User: What is the target, and where does the antibody sit on it?

Model: It is a bacterial DUF1902 domain-containing protein. The site spans a helical face and neighbouring strands and loops, mixing acidic side chains with hydrophobic patches.

User: Here is the target: MPARKTIHVKAIWDDEAKVWVAESDDVPGLITEANAWDRLMEKLRVLIPELLEANEILKQAGLPKQF
Here is the starting Fv: VH: QVHLQQSGAELMKPGASVKISCKATGYKYTEAAMEWVKQRPGHGLEWLGEIYLTDGYTHYNEKFKGKATFTTDTSSNTAYMQLSSLTSEDSAVYYCSRDDIVTGMIYWGQGTSVTVSS VL: DIVMTQATPSIPVTPGESVSISCRSNKSLLKSKASRHLYWFLQRPGQSPRLLIFRISNRASGVPDRFSGSGSGTAFTLRISRVEAADVGIYFCLQSYGLIWTFGAGTKLELK

This is the structural model for those sequences.
Amino acid sequence: MPARKTIHVKAIWDDEAKVWVAESDDVPGLITEANAWDRLMEKLRVLIPELLEANEILKQAGLPKQF
Amino acid sequence: QVHLQQSGAELMKPGASVKISCKATGYKYTEAAMEWVKQRPGHGLEWLGEIYLTDGYTHYNEKFKGKATFTTDTSSNTAYMQLSSLTSEDSAVYYCSRDDIVTGMIYWGQGTSVTVSS
Amino acid sequence: DIVMTQATPSIPVTPGESVSISCRSNKSLLKSKASRHLYWFLQRPGQSPRLLIFRISNRASGVPDRFSGSGSGTAFTLRISRVEAADVGIYFCLQSYGLIWTFGAGTKLELK
Repeated sequence: MPARKTIHVKAIWDDEAKVWVAESDDVPGLITEANAWDRLMEKLRVLIPELLEANEILKQAGLPKQF
Repeated sequence: QVHLQQSGAELMKPGASVKISCKATGYKYTEAAMEWVKQRPGHGLEWLGEIYLTDGYTHYNEKFKGKATFTTDTSSNTAYMQLSSLTSEDSAVYYCSRDDIVTGMIYWGQGTSVTVSS
Repeated sequence: DIVMTQATPSIPVTPGESVSISCRSNKSLLKSKASRHLYWFLQRPGQSPRLLIFRISNRASGVPDRFSGSGSGTAFTLRISRVEAADVGIYFCLQSYGLIWTFGAGTKLELK
């Protein structure tokens, strides 16, 4: 397999808000929360590909990122 | 273009239940939540809770737990809210609102008026 | 619990004026840089809310550039330059951090 960039996601528990917060420098616009780890993982499974698609569309249209 | 179409106005008797629909069209991304919001005349906006459109997971404002129930029909892109045991305090306009988590945009339905007569 | 306060219930304006509408939270909304979940909406009489600003300062599609949002921490501002008659209505802020939506009580913009 040719090398592809690995997507790194940072997840931190916010004890005051009682949510896991996920963000990533590799996925522009990724900031999301869930109240359980399993739910965060399932949310990211859908959200990351859709964010990458949205960012690619903006890039192809010559528009700045809006996320 | 994202559009949310809600069901029509309802005139209800106390103690009854009502189910409001909200159909979404024109969206591109699936990672989204449907939010439900209550507005009474002279009052602000009150959040009732949400349902995640990808898996149907619900999160209720504790104040409205037991009053409101959220469901979806993914085959028709329609979200529902049922209000039970209606009283005059439930007379309001109810909005669905689509929180598109991918784009950060928030879209609103046209509102559904519910009137509970004494 | 987060509470959003719009201390001014009504602002009378003359068309062509600039106005600022304030919204304050009782807790900092900048828990992390990327956790900014602050929005502004306009509700015109008889209409549903319309998104104006998301993530503190981003204009929604179709919103004129005379609308701008700013703020950080606990204090947020919607600025409207060159107010038009069509801008009358109630302006709400919303925060959505922590999977809970909390609205301000609204600020009515009305013509003098």

Model: Numbering is sequential along each chain, and residues not marked heavy or light belong to the target. Nothing here has been made or tested; all structures and outcomes are predictions.

User: Should light K31L/S35D/R55Q with heavy T103D go into the affinity-maturation round?

Model: No; predicted binding falls. Light Lys31 forms salt bridges with target Asp14 and Glu16, which leucine cannot keep. Neither new aspartate finds a steady partner, and light Gln55 only grazes Phe67. Shedding positive charge against an acidic surface is a plausible cause, though no replacement is tested alone.

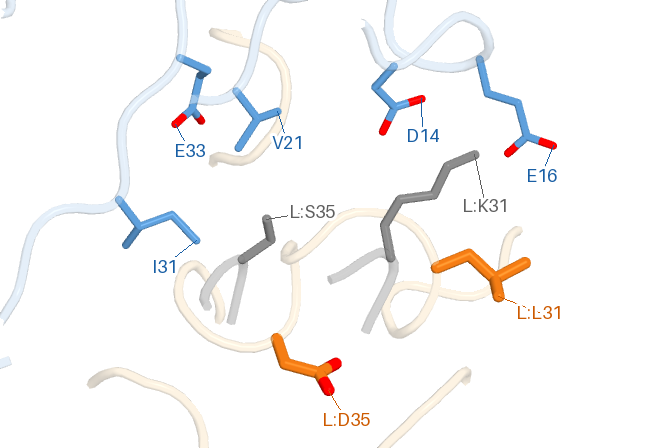
Light K31L/S35D with target Asp14, Glu16, Val21, Ile31 and Glu33; close-ups show old side chains in gray, new ones in orange and target residues in blue. Here and below, any dashes link polar atoms that lie close in one sampled model; the text follows the consensus of the predictions, so the two can differ.

User: Statement: heavy Y29K would impair recognition of the target. True?

Model: True, recognition is predicted to suffer. The tyrosine lies against Glu50 and Ala54 on the target helix, whereas lysine hardly reaches Glu50 despite its opposite charge. Heavy Thr30 also loses its hydrogen bonds to Glu50, suggesting that the ring steadies this loop.

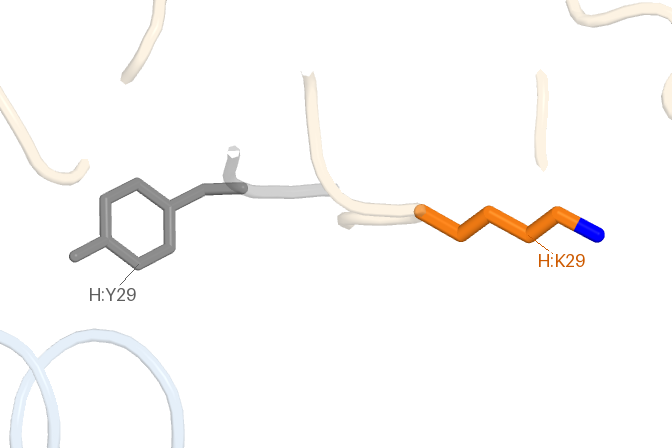
Heavy Y29K, with the old binder laid onto the new pose and no target residue close enough to draw.

User: Would light R55F make the binder better?

Model: Probably, yes; predicted binding improves. The arginine in CDR-L2 only brushes target Gly29, Gln66 and Phe67. Phenylalanine settles against Phe67, and this aromatic pairing likely outweighs the lost packing of light His37 on Glu33. This mutant becomes the parent sequence.

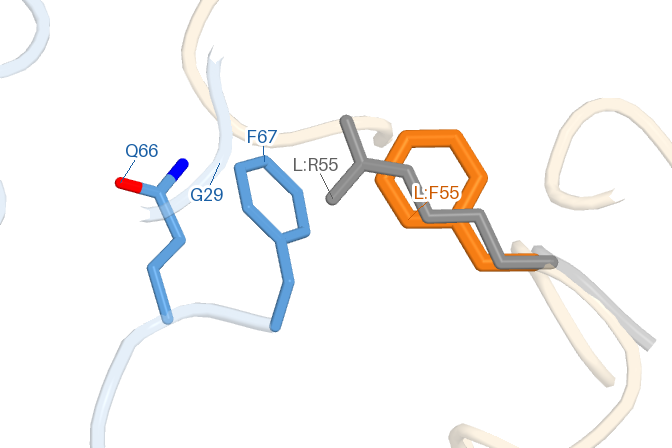
Light R55F with target Gly29, Gln66 and Phe67.

User: Does heavy T30P bind more tightly or more loosely than the parent sequence?

Model: Much more loosely, by prediction. The threonine hydrogen-bonds to target Glu50 through both backbone and side chain. Proline has neither an amide hydrogen nor a hydroxyl, which may explain why no reliable binding pose emerges.

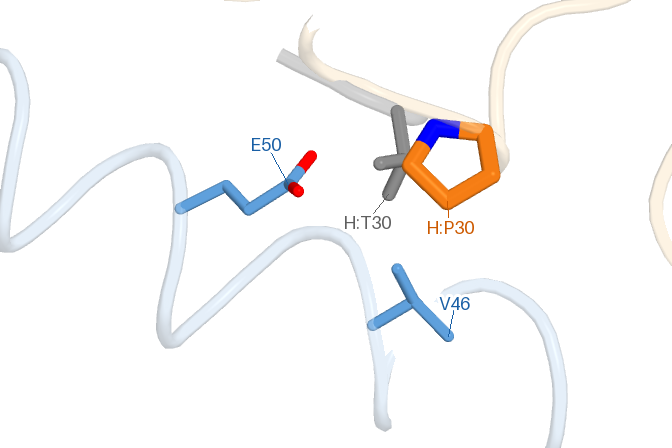
Heavy T30P laid onto the earlier design's pose, with target Val46 and Glu50.

User: Comment on whether heavy Y52V/G104N with light K33R/H37Q favours or disfavours binding.

Model: It favours binding in the model. Light Arg33 moves the lysine's salt bridge from target Asp25 to Glu23 and still rests on Ile31. Light Gln37 keeps the histidine's hydrogen bond to Glu33 but leaves Ile31. Heavy Val52 gives up most of the tyrosine's contact with Arg39 and Lys43, and heavy Asn104 just skims Phe67.

Elsewhere, light Ala34 gains packing on Val21, heavy Glu31 on Lys43, and light Arg59 gains a backbone hydrogen bond to Gln66. The credit cannot be divided, and all four replacements enter the parent sequence.

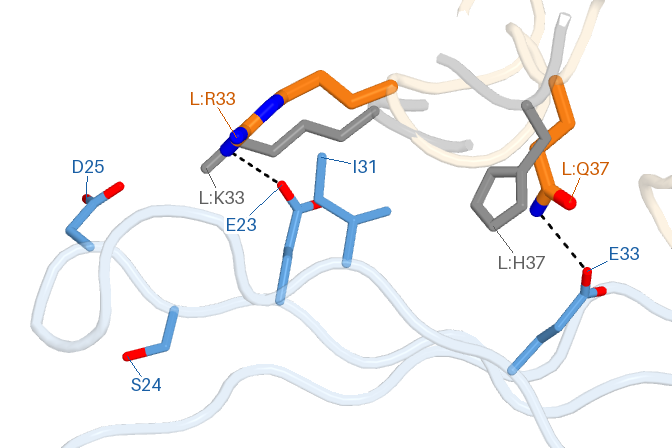
Light K33R/H37Q with target Glu23, Ser24, Asp25, Ile31 and Glu33.

User: Does light A34D turn this into a better or a worse binder?

Model: A much worse one, as predicted. Alanine fits against target Val21, while aspartate merely grazes Ile31, and the bridge from light Arg33 to Glu23 disappears. A carboxylate probably sits badly on a hydrophobic patch bordered by acids.

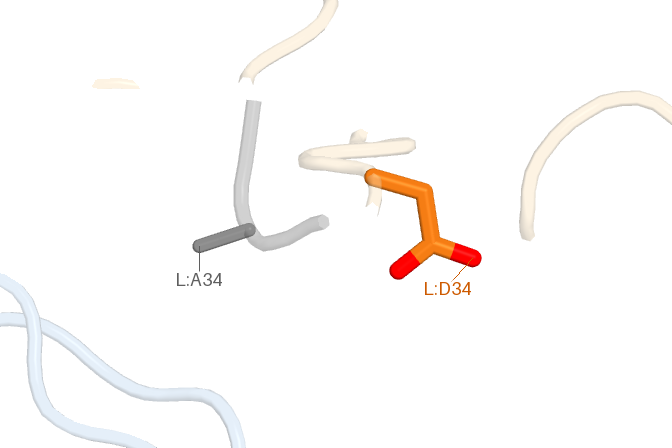
Light A34D, with the old binder laid onto the new pose and no target residue close enough to draw.

User: Should light A34G/F54L/F55I/G98N go into the maturation round?

Model: No; it is expected to undermine binding severely. Both phenylalanines pack against target Phe67, and neither aliphatic substitute holds that contact. Light Gly34 leaves Val21, and light Asn98 loses the glycine's backbone hydrogen bond to Glu33. Any of these losses could contribute.

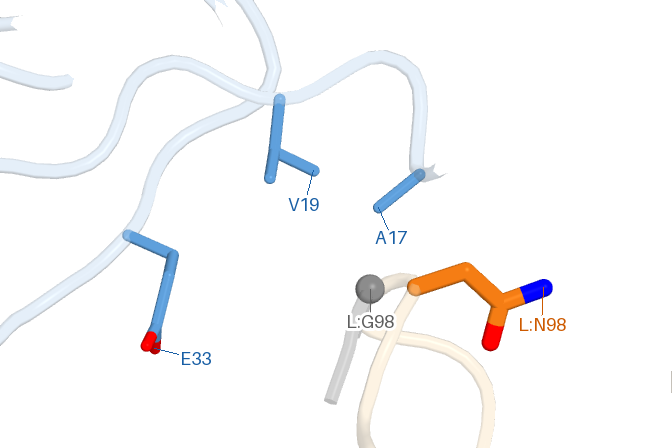
Light G98N with target Ala17, Val19 and Glu33.

User: Statement: heavy Y29R/I101V with light A34Y/Y97R would impair recognition. True?

Model: True, and the predicted loss is large. Light Arg97 gains salt bridges to target Asp14 and Glu16 but abandons the tyrosine's packing on Val19, Val21 and Glu33. Light Tyr34 trades Val21 for Glu23, Asp25 and Ile31. Heavy Val101 stays on Leu47, while heavy Arg29 keeps Glu50 and loses Ala54. The pose shifts and the heavy chain's backbone hydrogen bonds to Glu50 break, which the new bridges apparently cannot offset.

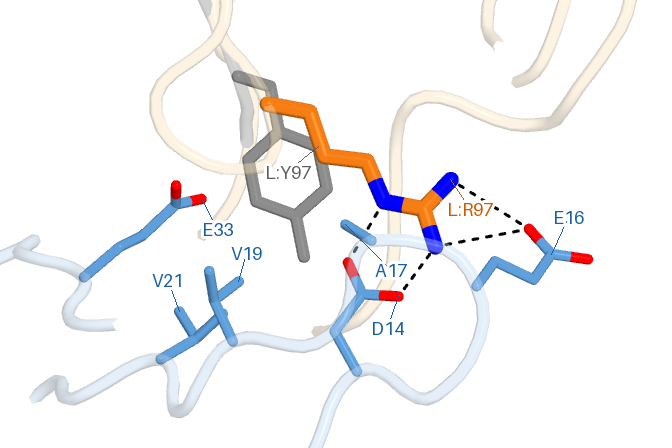
Light Y97R with target Asp14, Glu16, Ala17, Val19, Val21 and Glu33.

User: Would heavy D55H/Y57N with light Y97K/L99Y make the binder better?

Model: Probably not; the prediction is far worse, with no dependable pose. In the parent sequence, heavy Asp55 forms a salt bridge with target Arg39 and heavy Tyr57 lies against it, while light Tyr97 and Leu99 cover the strands around Val19 and Glu33. Disturbing both regions at once may be too much.

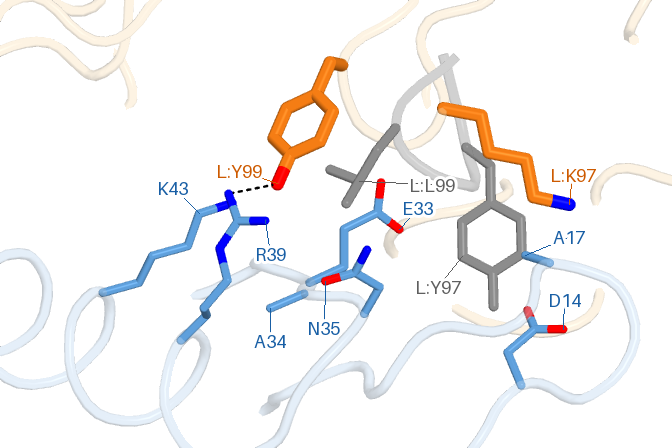
Light Y97K/L99Y with target Asp14, Ala17, Glu33, Ala34, Asn35, Arg39 and Lys43.

User: Does heavy T30S/T54S/D55W/V102I bind more tightly or more loosely?

Model: Far more loosely in the model. Heavy Ser30 loses the hydrogen bonds to target Glu50 despite retaining a hydroxyl, and heavy Ser54 loses a marginal contact with Val46. Heavy Trp55 swaps the Arg39 bridge for packing on Glu42. Heavy Ile102 keeps Glu50 and Leu51 and adds a backbone hydrogen bond to Lys65, but its own effect is unknown.

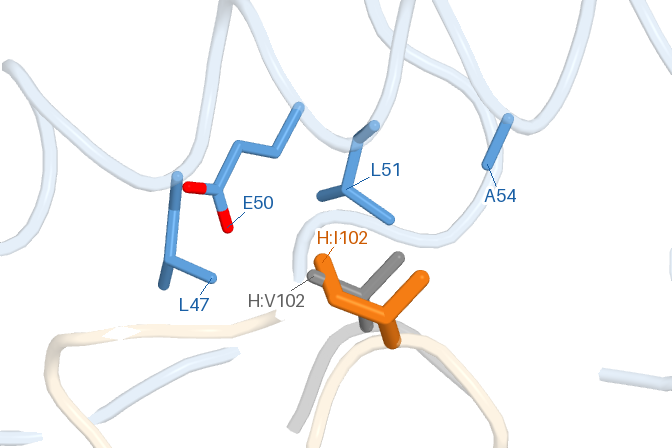
Heavy V102I with target Leu47, Glu50, Leu51 and Ala54.

User: Comment on whether light F54Y/F55A/R59L/L99Q favours or disfavours binding.

Model: It strongly disfavours predicted binding. Light Tyr54 scarcely meets target Phe67, light Ala55 loses it, and light Leu59 drops the hydrogen bond to Gln66. Light Gln99 makes hydrogen bonds to Glu33 and Asn35 but leaves Val19. The lost hydrophobic contacts likely cost more than these polar ones repay.

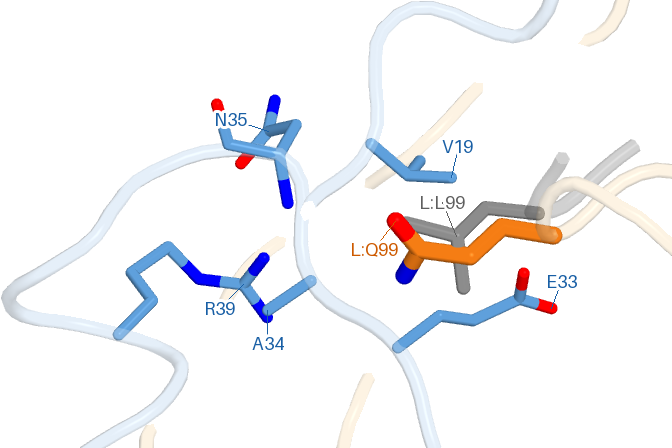
Light L99Q with target Val19, Glu33, Ala34, Asn35 and Arg39.

User: Does light L99P make a better or a worse binder?

Model: A far worse binder is predicted. This CDR-L3 leucine spans target Val19, Glu33, Ala34 and Asn35, and proline retains only Val19. Light Lys27 also loses its bridge to Glu16. Proline's short reach and constrained backbone may both matter.

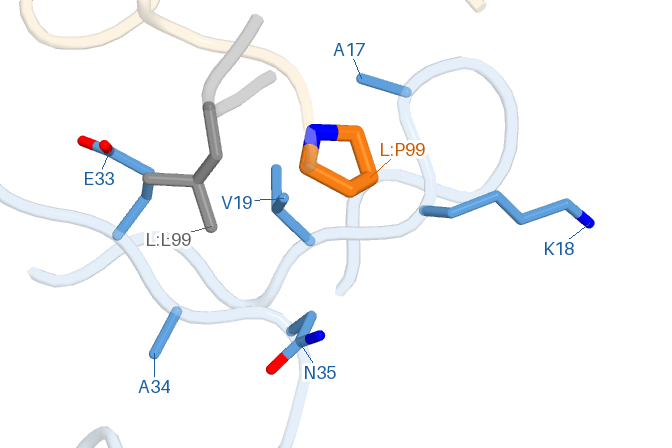
Light L99P with target Ala17, Lys18, Val19, Glu33, Ala34 and Asn35.

User: Should heavy E31Y with light R33K/F55R/Y97W go into the maturation round?

Model: No; modelled binding weakens. Heavy Tyr31 keeps the backbone hydrogen bond to target Glu50, and light Lys33 keeps the Glu23 bridge. However, light Arg55 gives up close packing on Phe67, and light Trp97 holds only Ala17, losing the tyrosine's hydrogen bond to Asp14. Those two are the likeliest causes.

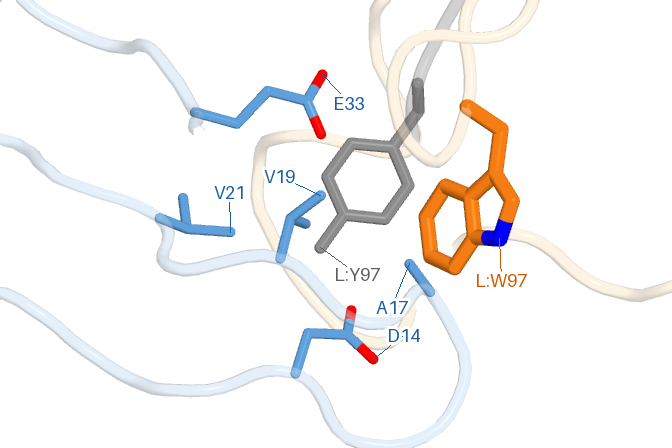
Light Y97W with target Asp14, Ala17, Val19, Val21 and Glu33.

User: Statement: heavy T30N with light K27N/F54I/Y97E would impair recognition. True?

Model: True; predicted recognition drops sharply, and no pose is trustworthy. The original residues engage target Glu50, Glu16, Phe67 and Asp14, respectively. Light Glu97 might also be repelled by Asp14 and Glu33, although the four effects cannot be separated.

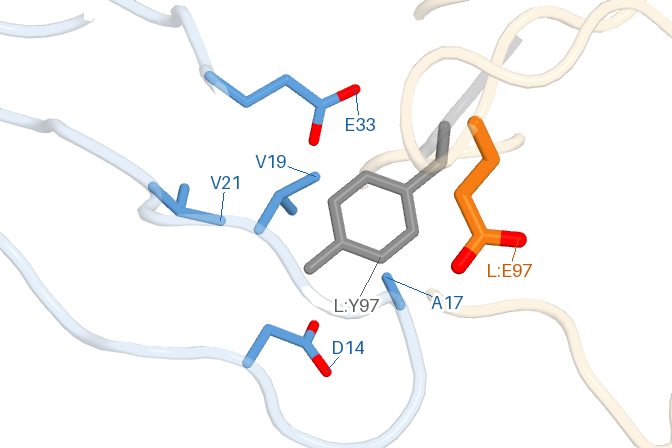
Light Y97E with target Asp14, Ala17, Val19, Val21 and Glu33.

User: Would heavy Y29V make the binder better?

Model: Probably not; it looks far worse in the model. Valine loses the tyrosine's packing on target Glu50 and Ala54 and only brushes Val46. As with lysine, heavy Thr30 lets go of Glu50, so hydrophobicity alone seems unable to replace the ring.

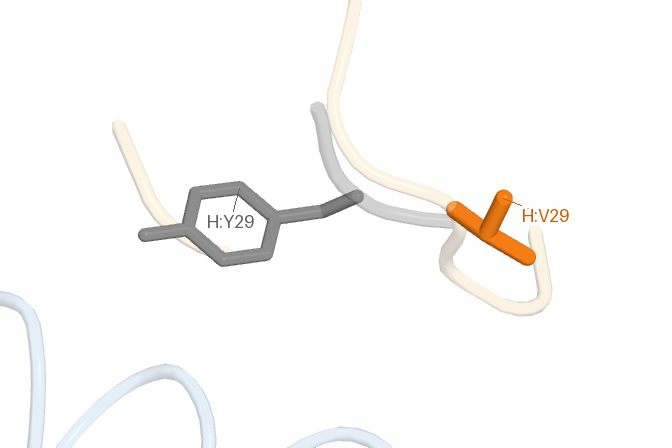
Heavy Y29V, with the old binder laid onto the new pose and no target residue close enough to draw.

User: Which design comes out best overall?

Model: The one carrying heavy Y52V/G104N and light K33R/H37Q/R55F. It is predicted to bind far better than the starting Fv, with moderate confidence in the interface.

Its sequence is: VH: QVHLQQSGAELMKPGASVKISCKATGYKYTEAAMEWVKQRPGHGLEWLGEIVLTDGYTHYNEKFKGKATFTTDTSSNTAYMQLSSLTSEDSAVYYCSRDDIVTNMIYWGQGTSVTVSS VL: DIVMTQATPSIPVTPGESVSISCRSNKSLLKSRASRQLYWFLQRPGQSPRLLIFFISNRASGVPDRFSGSGSGTAFTLRISRVEAADVGIYFCLQSYGLIWTFGAGTKLELK

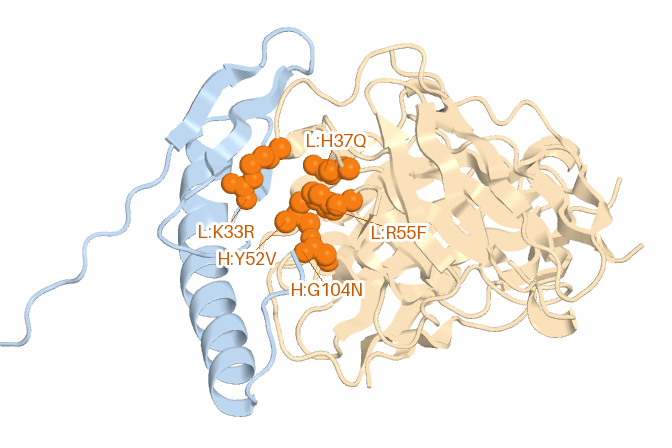
The final complex, with the target pale blue, the binder pale orange and side chains that differ from the start as orange spheres.

User: What does this target want from a binder?

Model: On the helix, the predictions favour heavy Tyr29 against target Glu50 and Ala54, with heavy Thr30 hydrogen-bonding to Glu50. On the strands, they favour a small nonpolar residue at light 34 against Val21 and leucine at light 99. At Phe67, they favour phenylalanine at light 55.

Evidence from combined replacements is less direct. It supports light Tyr97 spanning Asp14 and the nearby valines, light Phe54 beside Phe67, and matched charges: basic residues at light 27, 31 and 33 facing Asp14, Glu16 and Glu23, and heavy Asp55 facing Arg39.

The predictions argue against proline at heavy 30 or light 99, aspartate at light 34, and giving up aromatic packing in the hope of gaining a salt bridge.